Nanobody variants against an actinomycete carrier domain-containing protein

The target, a carrier domain-containing protein from Actinomycetes (possibly a single domain of it): METPDVRAVVTGTTAEVLGVDQADLHGAAALTDLPTFSSFRIVEIVERVEEELDTEVEASELTPDNLSRLDTLIALFERTLNADGVPG

The starting nanobody (VHH): DVQLVESGGGLVQPGGSLRLSCAASGFRFGLYNMSWFRQAPGKEREFIGAILAITGNTYYAVSEKGRFTISRDNSKNTLYLQMNSLRPEDTAVYYCAASTDDDPELGPSEVLYWGQGTLVTVSS

Co-folded model of the target and the binder:
Amino acid sequence: METPDVRAVVTGTTAEVLGVDQADLHGAAALTDLPTFSSFRIVEIVERVEEELDTEVEASELTPDNLSRLDTLIALFERTLNADGVPG
Amino acid sequence: DVQLVESGGGLVQPGGSLRLSCAASGFRFGLYNMSWFRQAPGKEREFIGAILAITGNTYYAVSEKGRFTISRDNSKNTLYLQMNSLRPEDTAVYYCAASTDDDPELGPSEVLYWGQGTLVTVSS
């Protein structure tokens, strides 16, 4: 599989799982500020993005800072793919 | 195969301290809210406290105010409970629990995965 557009995959999956428009995602300071956000939903988002990108986020990178905002979530997956799913 | 394995329980004198660990495997530990419960003999399992995955916020039962500290190390897939100023009424089996429920005070029916428990006995 060719390298997908990580930003598009993360943004699209997040919008789909949270049931919001992508404009609403970009307007939010944090995913935790969105009314449909929950721990159940973030689990679903991460798992779907990992499956789509054929990667797995390193356990040490599953942190509040990386998971609570769209921009940091995108950066997390960008880093993960650069390290082939095994960041140091 | 999800596993939560508590350790660090034992006999401790009143006023003493104890640190419990919960080793997790078989699931994405860093994505889950983690909590501690306990069950004293003849009592129902009661919530002690939780640490939320996404916010990192900790929540404690009112009765445990100031004596217990919950922390986690996602790189080691381990949850911790630091217990200070222990009292005989803290004697119980302590359980590690995982959930995706964000309620600050979690009920046992909302837990997805339970540990096997570790016994803490506070006695002189």
């Amino acid at each position: 599989m060719e390298t997908p557009d990580v930003r598009a995959v993360v943004t699209g999956t997040t919008a789909e799982v949270l049931g919001v428009d992508q404009a609403d995602l970009h307007g939010a300071a944090a995913l935790t500020d969105l009314p449909t956000f929950s721990s159940f939903r973030i689990v679903e988002i991460v798992e779907r993005v990992e499956e789509e990108l054929d990667t797995e986020v390193e356990a040490s990178e599953l942190t509040p800072d990386n998971l609570s905002r769209l921009d940091t979530l995108i950066a997390l997956f960008e880093r993960t793919l650069n390290a082939d799913g095994v960041p140091g | 195969d999800v596993q939560l394995v508590e350790s660090g329980g034992g006999l401790v004198q009143p006023g003493g301290s104890l640190r419990l660990s919960c080793a997790a495997s078989g699931f994405r530990f860093g994505l889950y809210n983690m909590s501690w419960f306990r069950q004293a003999p003849g009592k129902e399992r009661e919530f002690i406290g939780a640490i939320l995955a996404i916010t990192g916020n900790t929540y404690y039962a009112v009765s445990e105010k100031g004596r217990f500290t919950i922390s986690r190390d996602n790189s080691k897939n381990t949850l911790y409970l630091q217990m200070n100023s222990l009292r005989p009424e803290d004697t119980a089996v302590y359980y590690c629990a995982a959930s995706t429920d964000d309620d600050p005070e979690l009920g046992p029916s909302e837990v997805l995965y339970w540990g096997q428990g570790t016994l803490v006995t506070v006695s002189s």

The site on the target is largely helical. It has a hydrophobic surface that includes Phe37, Phe40, Ile42, Val43, Leu62, Pro64 and Leu67, a polar spot at Ser38 and Ser39, and acidic side chains at Glu50 and Glu56. The nanobody meets it mainly through its three binding loops, CDR1, CDR2 and CDR3. Residues are numbered sequentially along each chain, not by an antibody scheme.

Every structure and every effect on binding described here is computed, not measured. Each variant makes one edit to the template, meaning the best nanobody so far.

1. Q: What happens on changing threonine 100 to serine in CDR3? A: The edit is expected to hurt. Thr100 rests against the target's Ser39 and Phe40, while the serine variant cannot be placed with confidence. Serine keeps the hydroxyl but lacks the methyl group, which suggests that the methyl supports packing or loop shape.

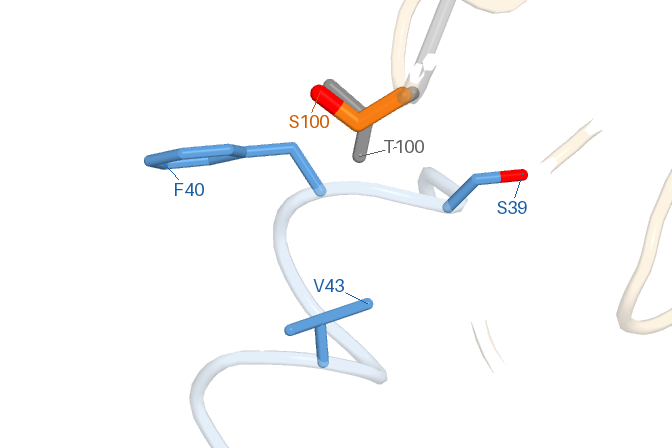
Threonine 100 to serine, with the old side chain in gray, the new one in orange, and target residues Ser39, Phe40 and Val43 in blue. In every panel, a dashed line is a polar contact in that particular model; the text follows the consensus of the predictions, so the two can differ.

2. Q: How does aspartate 102 to leucine, also in CDR3, fare? A: This variant is predicted to bind more weakly. Aspartate hydrogen-bonds to both the backbone and the side chain of the target's Ser39. No reliable pose emerges with leucine, whose hydrocarbon side chain could make neither bond, a likely reason for the setback.

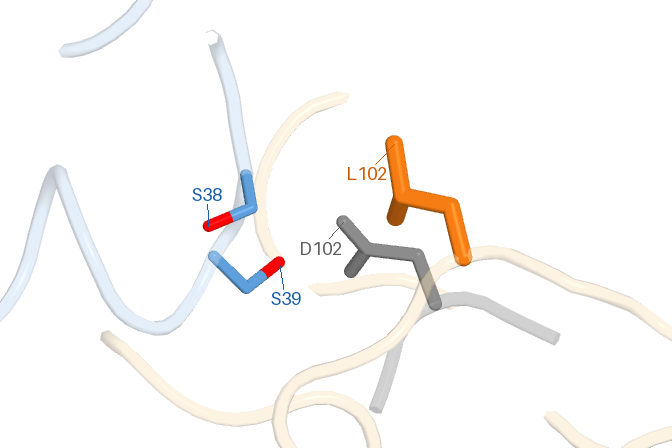
Aspartate 102 to leucine, beside target residues Ser38 and Ser39.

3. Q: What about arginine 28 to phenylalanine in CDR1? A: Weaker binding is predicted. Arginine forms a salt bridge with the target's Glu50, lies against Glu56 and hydrogen-bonds to the backbone of Val57. The variant's placement is uncertain, but an uncharged ring is probably a poor match for this acidic patch.

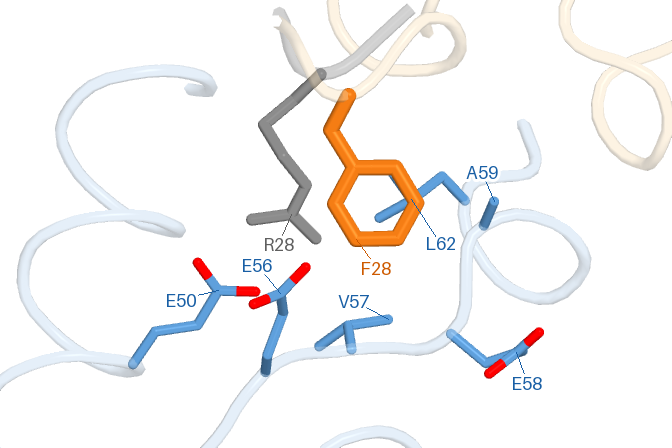
Arginine 28 to phenylalanine, overlaid on the template's pose near target residues Glu50, Glu56 and Val57.

4. Q: What follows from changing isoleucine 54 to valine in CDR2? A: It is expected to help, and this variant becomes the template. Both side chains nestle among the target's Phe37, Ile42, Leu67 and Ser68, so the contacts do not explain the gain. Valine, one carbon smaller, may fit this mostly hydrophobic pocket more comfortably.

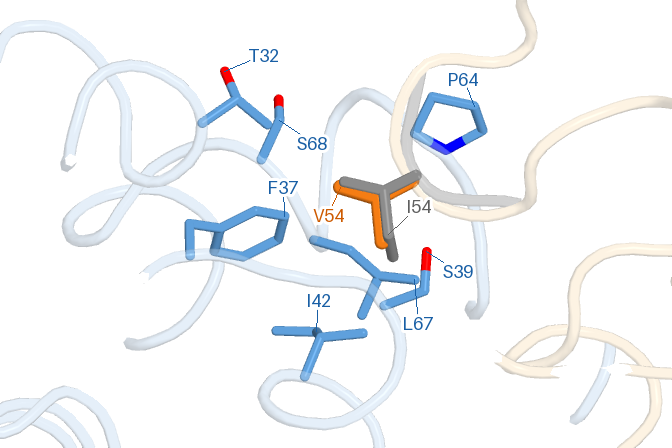
Isoleucine 54 to valine, among target residues Phe37, Ile42, Leu67 and Ser68.

5. Q: How does alanine 53 to serine, next door in CDR2, compare? A: The variant is predicted to bind more weakly, so the template keeps alanine. Ala53 only grazes the target's Pro64, and serine adds a similarly faint contact with Ser39. Such marginal contacts offer no clear explanation.

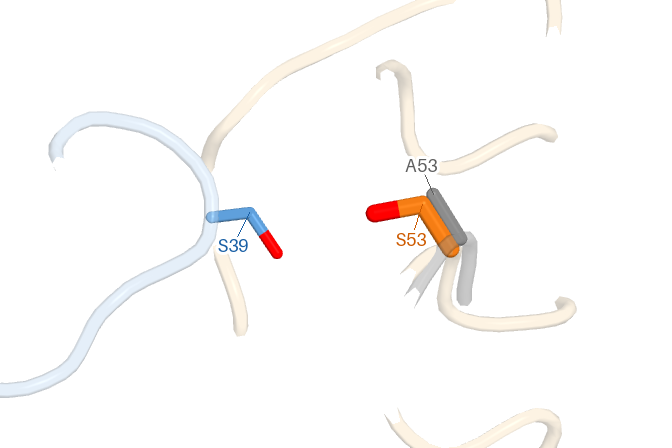
Alanine 53 to serine, next to target residue Ser39.

6. Q: What does glycine 30 to lysine do in CDR1? A: It is expected to hurt badly. Glycine just brushes the target's Leu62 and Leu67, and with lysine there is no trustworthy arrangement of the complex. There may be little room for a side chain here, or the loop may need a backbone shape that glycine adopts most easily.

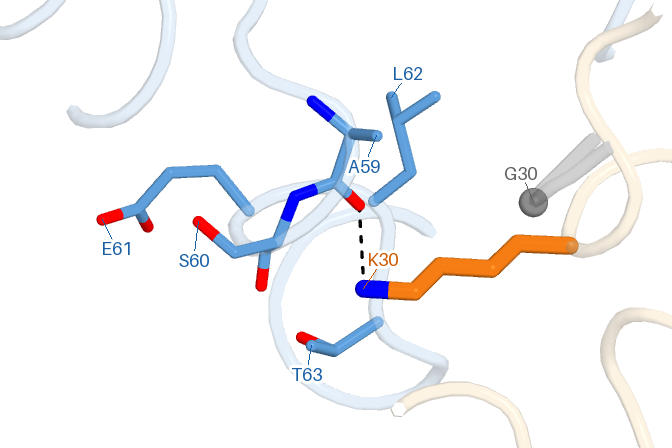
Glycine 30 to lysine, alongside the target stretch from Ala59 to Thr63.

7. Q: And glycine 56 to leucine in CDR2? A: This variant is predicted to bind more tightly and takes over as the template. Glycine hardly reaches the target's Pro64, whereas leucine packs against it, plausibly covering the nonpolar ring. Elsewhere, the nanobody's Thr55 meets target Thr32, its Asp102 meets target Ser38, and its Thr100 gains a backbone-to-backbone hydrogen bond with target Phe40. In CDR1, Arg28 loses its packing with target Glu56, as does Leu31 with target Val46 and Leu67, so the benefit may partly reflect a wider resettling.

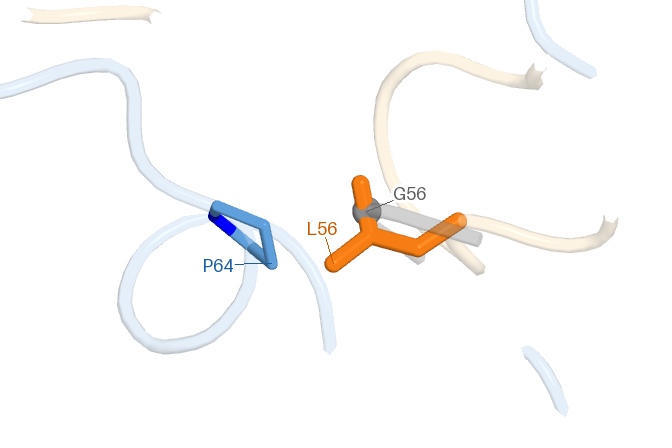
Glycine 56 to leucine, with target residue Pro64.

8. Q: What is the effect of leucine 31 to valine in CDR1? A: Much weaker binding is predicted. Like leucine, valine contacts the target's Val43 and Leu62. Meanwhile, the nanobody's Val54 picks up target Thr32, and its Asp102 stops packing against target Ser39. These shifts do not readily explain so large a loss, though the shorter side chain may fill the hydrophobic surface less well.

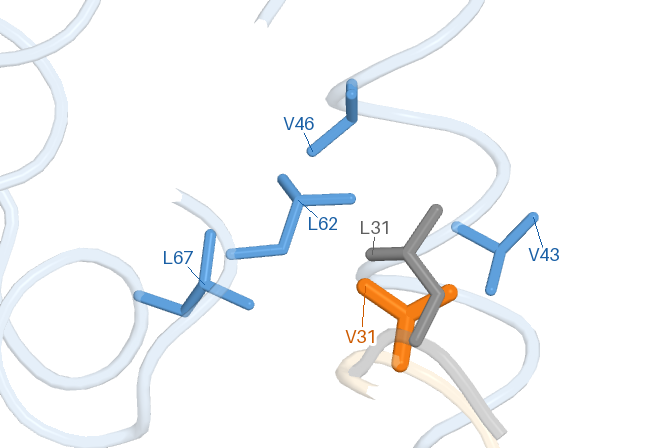
Leucine 31 to valine, facing target residues Val43, Val46, Leu62 and Leu67.

9. Q: How about leucine 31 to tyrosine? A: This too is expected to hurt greatly. Leucine sits against the target's Val43 and Leu62, but the tyrosine variant finds no dependable pose. Taken with the valine result, this suggests a site sensitive to shape, where a bulky ring with a hydroxyl is also a poor substitute.

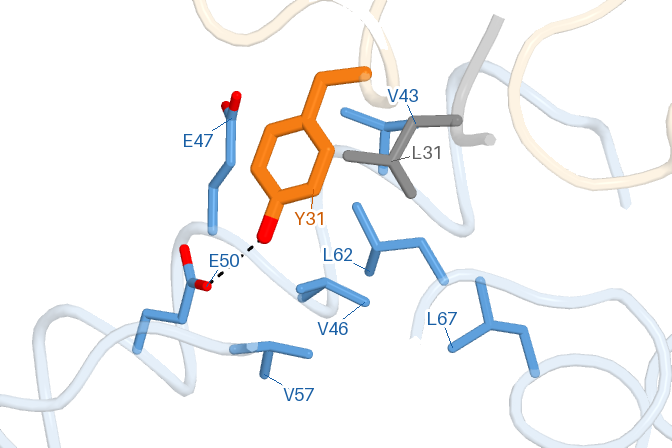
Leucine 31 to tyrosine, with nearby target residues including Val43, Val46, Glu50 and Leu62.

10. Q: What comes of changing arginine 28 to lysine? A: The variant is predicted to bind far more weakly. Lysine keeps the salt bridge to the target's Glu50 and the contact with Leu62, but loses the hydrogen bond to the Val57 backbone. The nanobody's Leu31 regains target Val46 and Leu67, while its Asp102 loses packing with target Ser39. Charge alone seems insufficient, perhaps because arginine's broad guanidinium group can serve several partners at once.

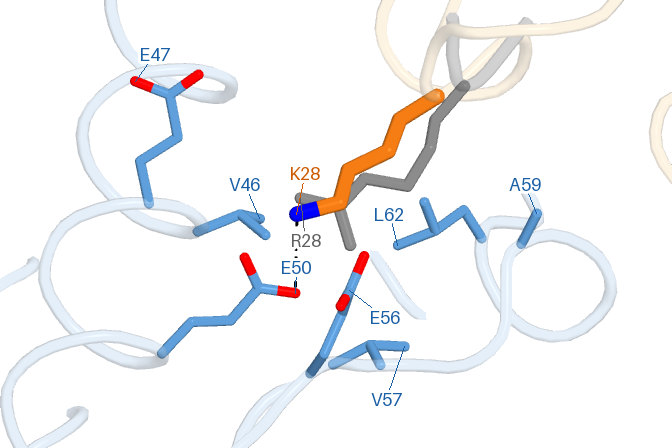
Arginine 28 to lysine, near target residues Glu50, Val57 and Leu62.

11. Q: How does glycine 30 to alanine turn out? A: It is expected to hurt a great deal. Alanine presses on the target's Leu62, which glycine only skims. However, the nanobody's Arg28 loses its hydrogen bond to target Val57, and its Asp102 no longer packs against target Ser39. Even a methyl group appears to disturb the fit, consistent with the lysine result at this position.

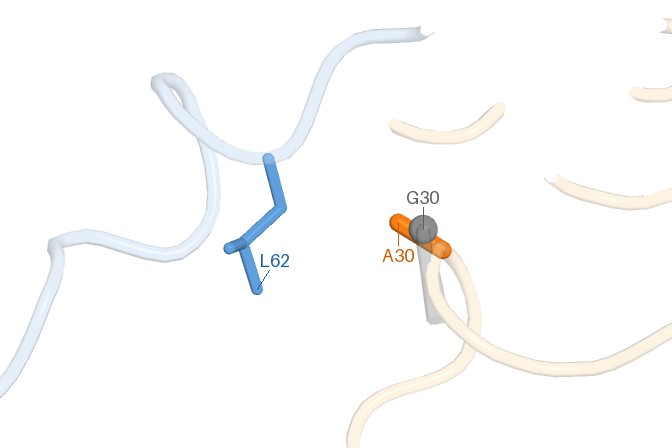
Glycine 30 to alanine, beside target residue Leu62.

12. Q: What does alanine 53 to serine do in the current template? A: Here it is expected to help, and serine is carried forward. As before, it adds a light touch on the target's Ser39 to the one on Pro64, but now the nanobody's Arg28 also gains contact with target Ala59. Only Leu56 distinguishes this from variant 5, so the edit's value apparently depends on the surrounding loop. The local contacts do not show why.

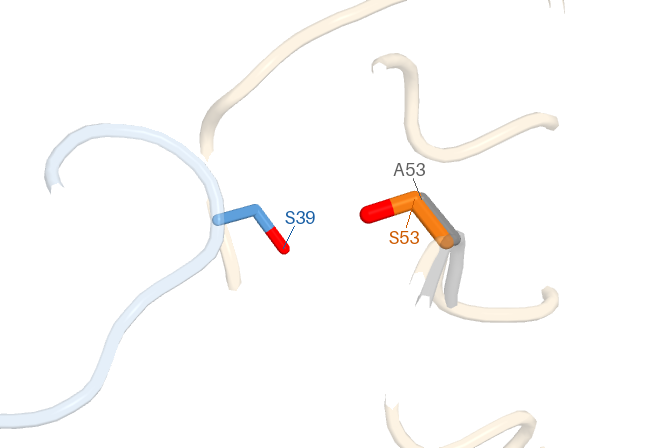
Alanine 53 to serine, shown with target residue Ser39.

13. Q: What happens with aspartate 102 to asparagine? A: Binding is predicted to be much weaker. Asparagine stays against the target's Ser38 but gives up aspartate's hydrogen bonds and packing with Ser39, while the nanobody's Thr100 gains contact with target Val43. Since the two side chains are similar in size, and leucine also fares poorly, the carboxylate's strength as a hydrogen-bond acceptor is probably what matters.

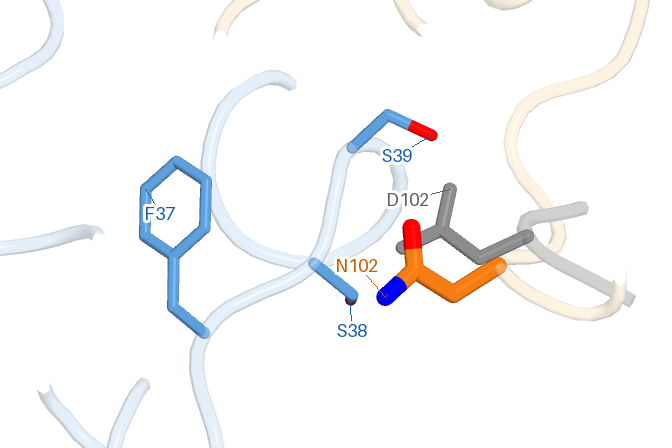
Aspartate 102 to asparagine, by target residues Phe37, Ser38 and Ser39.

14. Q: How does arginine 28 to lysine fare with Ser53 in the nanobody? A: Again it is expected to hurt severely. Lysine forms salt bridges with both Glu50 and Glu56 of the target and keeps Leu62, but loses the Ala59 contact and the Val57 backbone bond. The nanobody's Leu31 once more reaches target Val46 and Leu67. The extra salt bridge does not compensate, which again points to arginine's reach and hydrogen-bonding geometry.

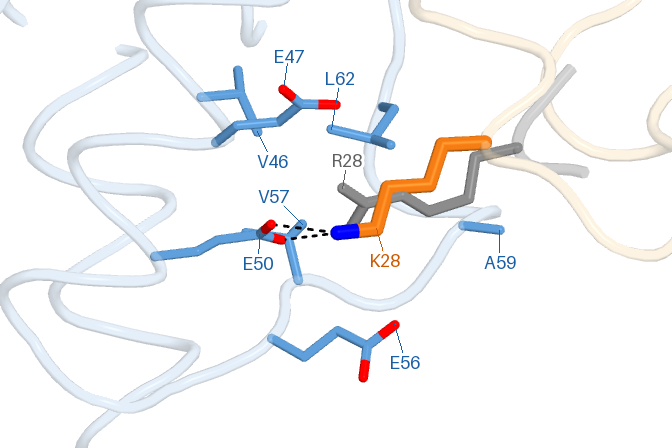
Arginine 28 to lysine, among target residues Glu50, Glu56, Val57 and Ala59.

15. Q: What about serine 53 to valine? A: This variant is predicted to bind much more weakly. Where serine lightly touches the target's Ser39 and Pro64, valine packs against Ser39, and the nanobody's Arg28 loses target Ala59. A nonpolar side chain branching so close to the backbone may crowd this polar spot.

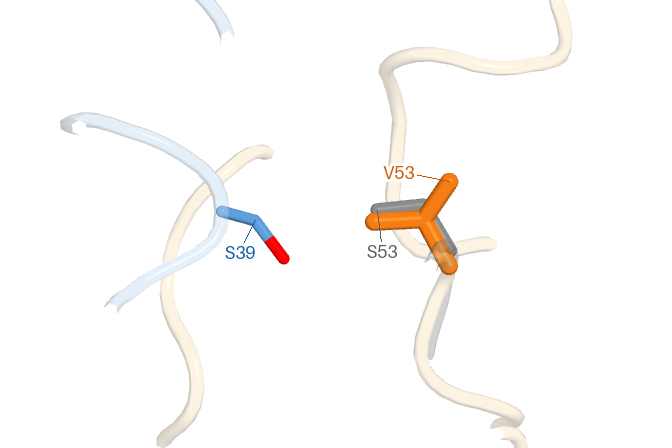
Serine 53 to valine, next to target residue Ser39.

16. Q: What results from valine 54 to asparagine? A: The edit is expected to hurt substantially. Valine occupies the pocket formed by the target's Phe37, Ile42, Leu67 and Ser68, whereas the asparagine variant cannot be positioned reliably. Burying an amide there would probably strip away its water without supplying enough hydrogen-bond partners in return.

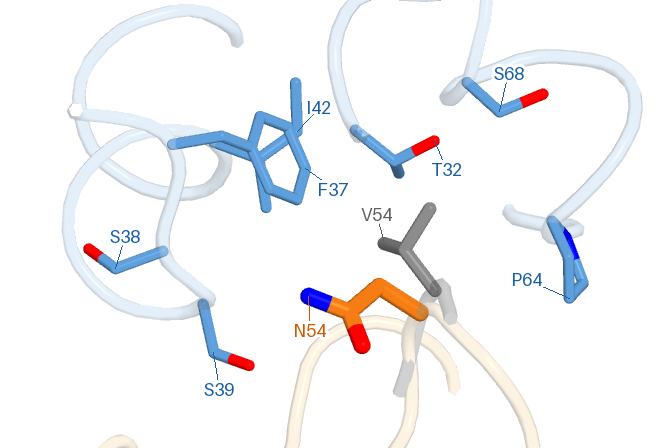
Valine 54 to asparagine, with target residues including Phe37, Ile42 and Ser68.

17. Q: How does serine 53 to asparagine compare? A: Predicted binding is essentially unchanged, and the template keeps serine. Asparagine packs against the target's Ser39, which serine merely grazes, and hydrogen-bonds to its backbone and side chain. The cost of desolvating and immobilizing the amide may cancel what those bonds offer.

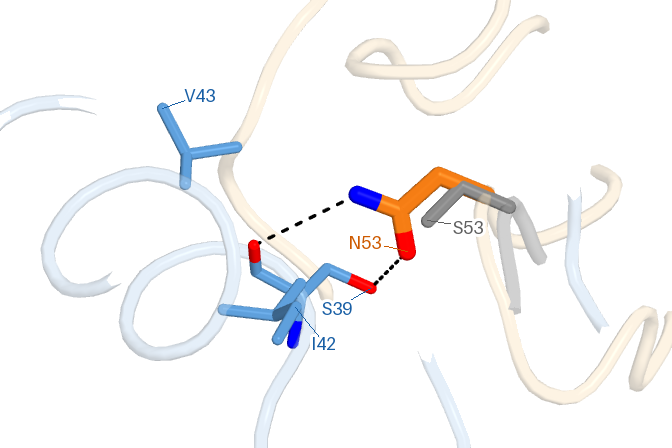
Serine 53 to asparagine, near target residues Ser39, Ile42 and Val43.

The best design overall is variant 12, which combines isoleucine 54 to valine, glycine 56 to leucine and alanine 53 to serine, all in CDR2. It is predicted to bind far more tightly than the starting nanobody, and its interface is modelled with confidence.

Its sequence: DVQLVESGGGLVQPGGSLRLSCAASGFRFGLYNMSWFRQAPGKEREFIGAILSVTLNTYYAVSEKGRFTISRDNSKNTLYLQMNSLRPEDTAVYYCAASTDDDPELGPSEVLYWGQGTLVTVSS

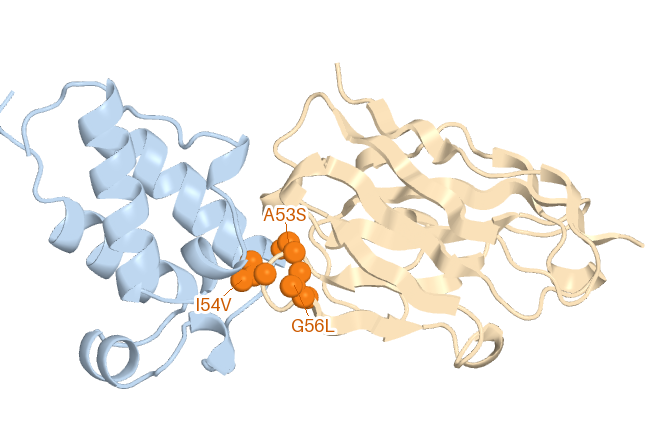
The whole final complex, with the target in pale blue, the nanobody in pale orange, and its edited side chains Ser53, Val54 and Leu56 as orange spheres.

On this target's hydrophobic surface, the predictions favor aliphatic side chains of closely matched size: leucine at nanobody position 31 against Val43 and Leu62, valine at 54 in the pocket around Phe37, Ile42 and Leu67, and leucine at 56 over Pro64. Threonine is preferred to serine at 100, against the target's Phe40.

For polar contacts, they favor arginine at 28, linking the target's Glu50 and Val57 backbone, and aspartate at 102, bonded to the target's Ser39. The nanobody's Asn33 also bonds to that serine, though no variant tests it. Position 53 does about equally well with serine or asparagine once Leu56 is present.

The predictions argue against adding a side chain at Gly30, shortening or enlarging Leu31, and placing valine at 53 or a polar amide at 54. They also disfavor lysine at 28 and asparagine at 102, conservative as those edits look.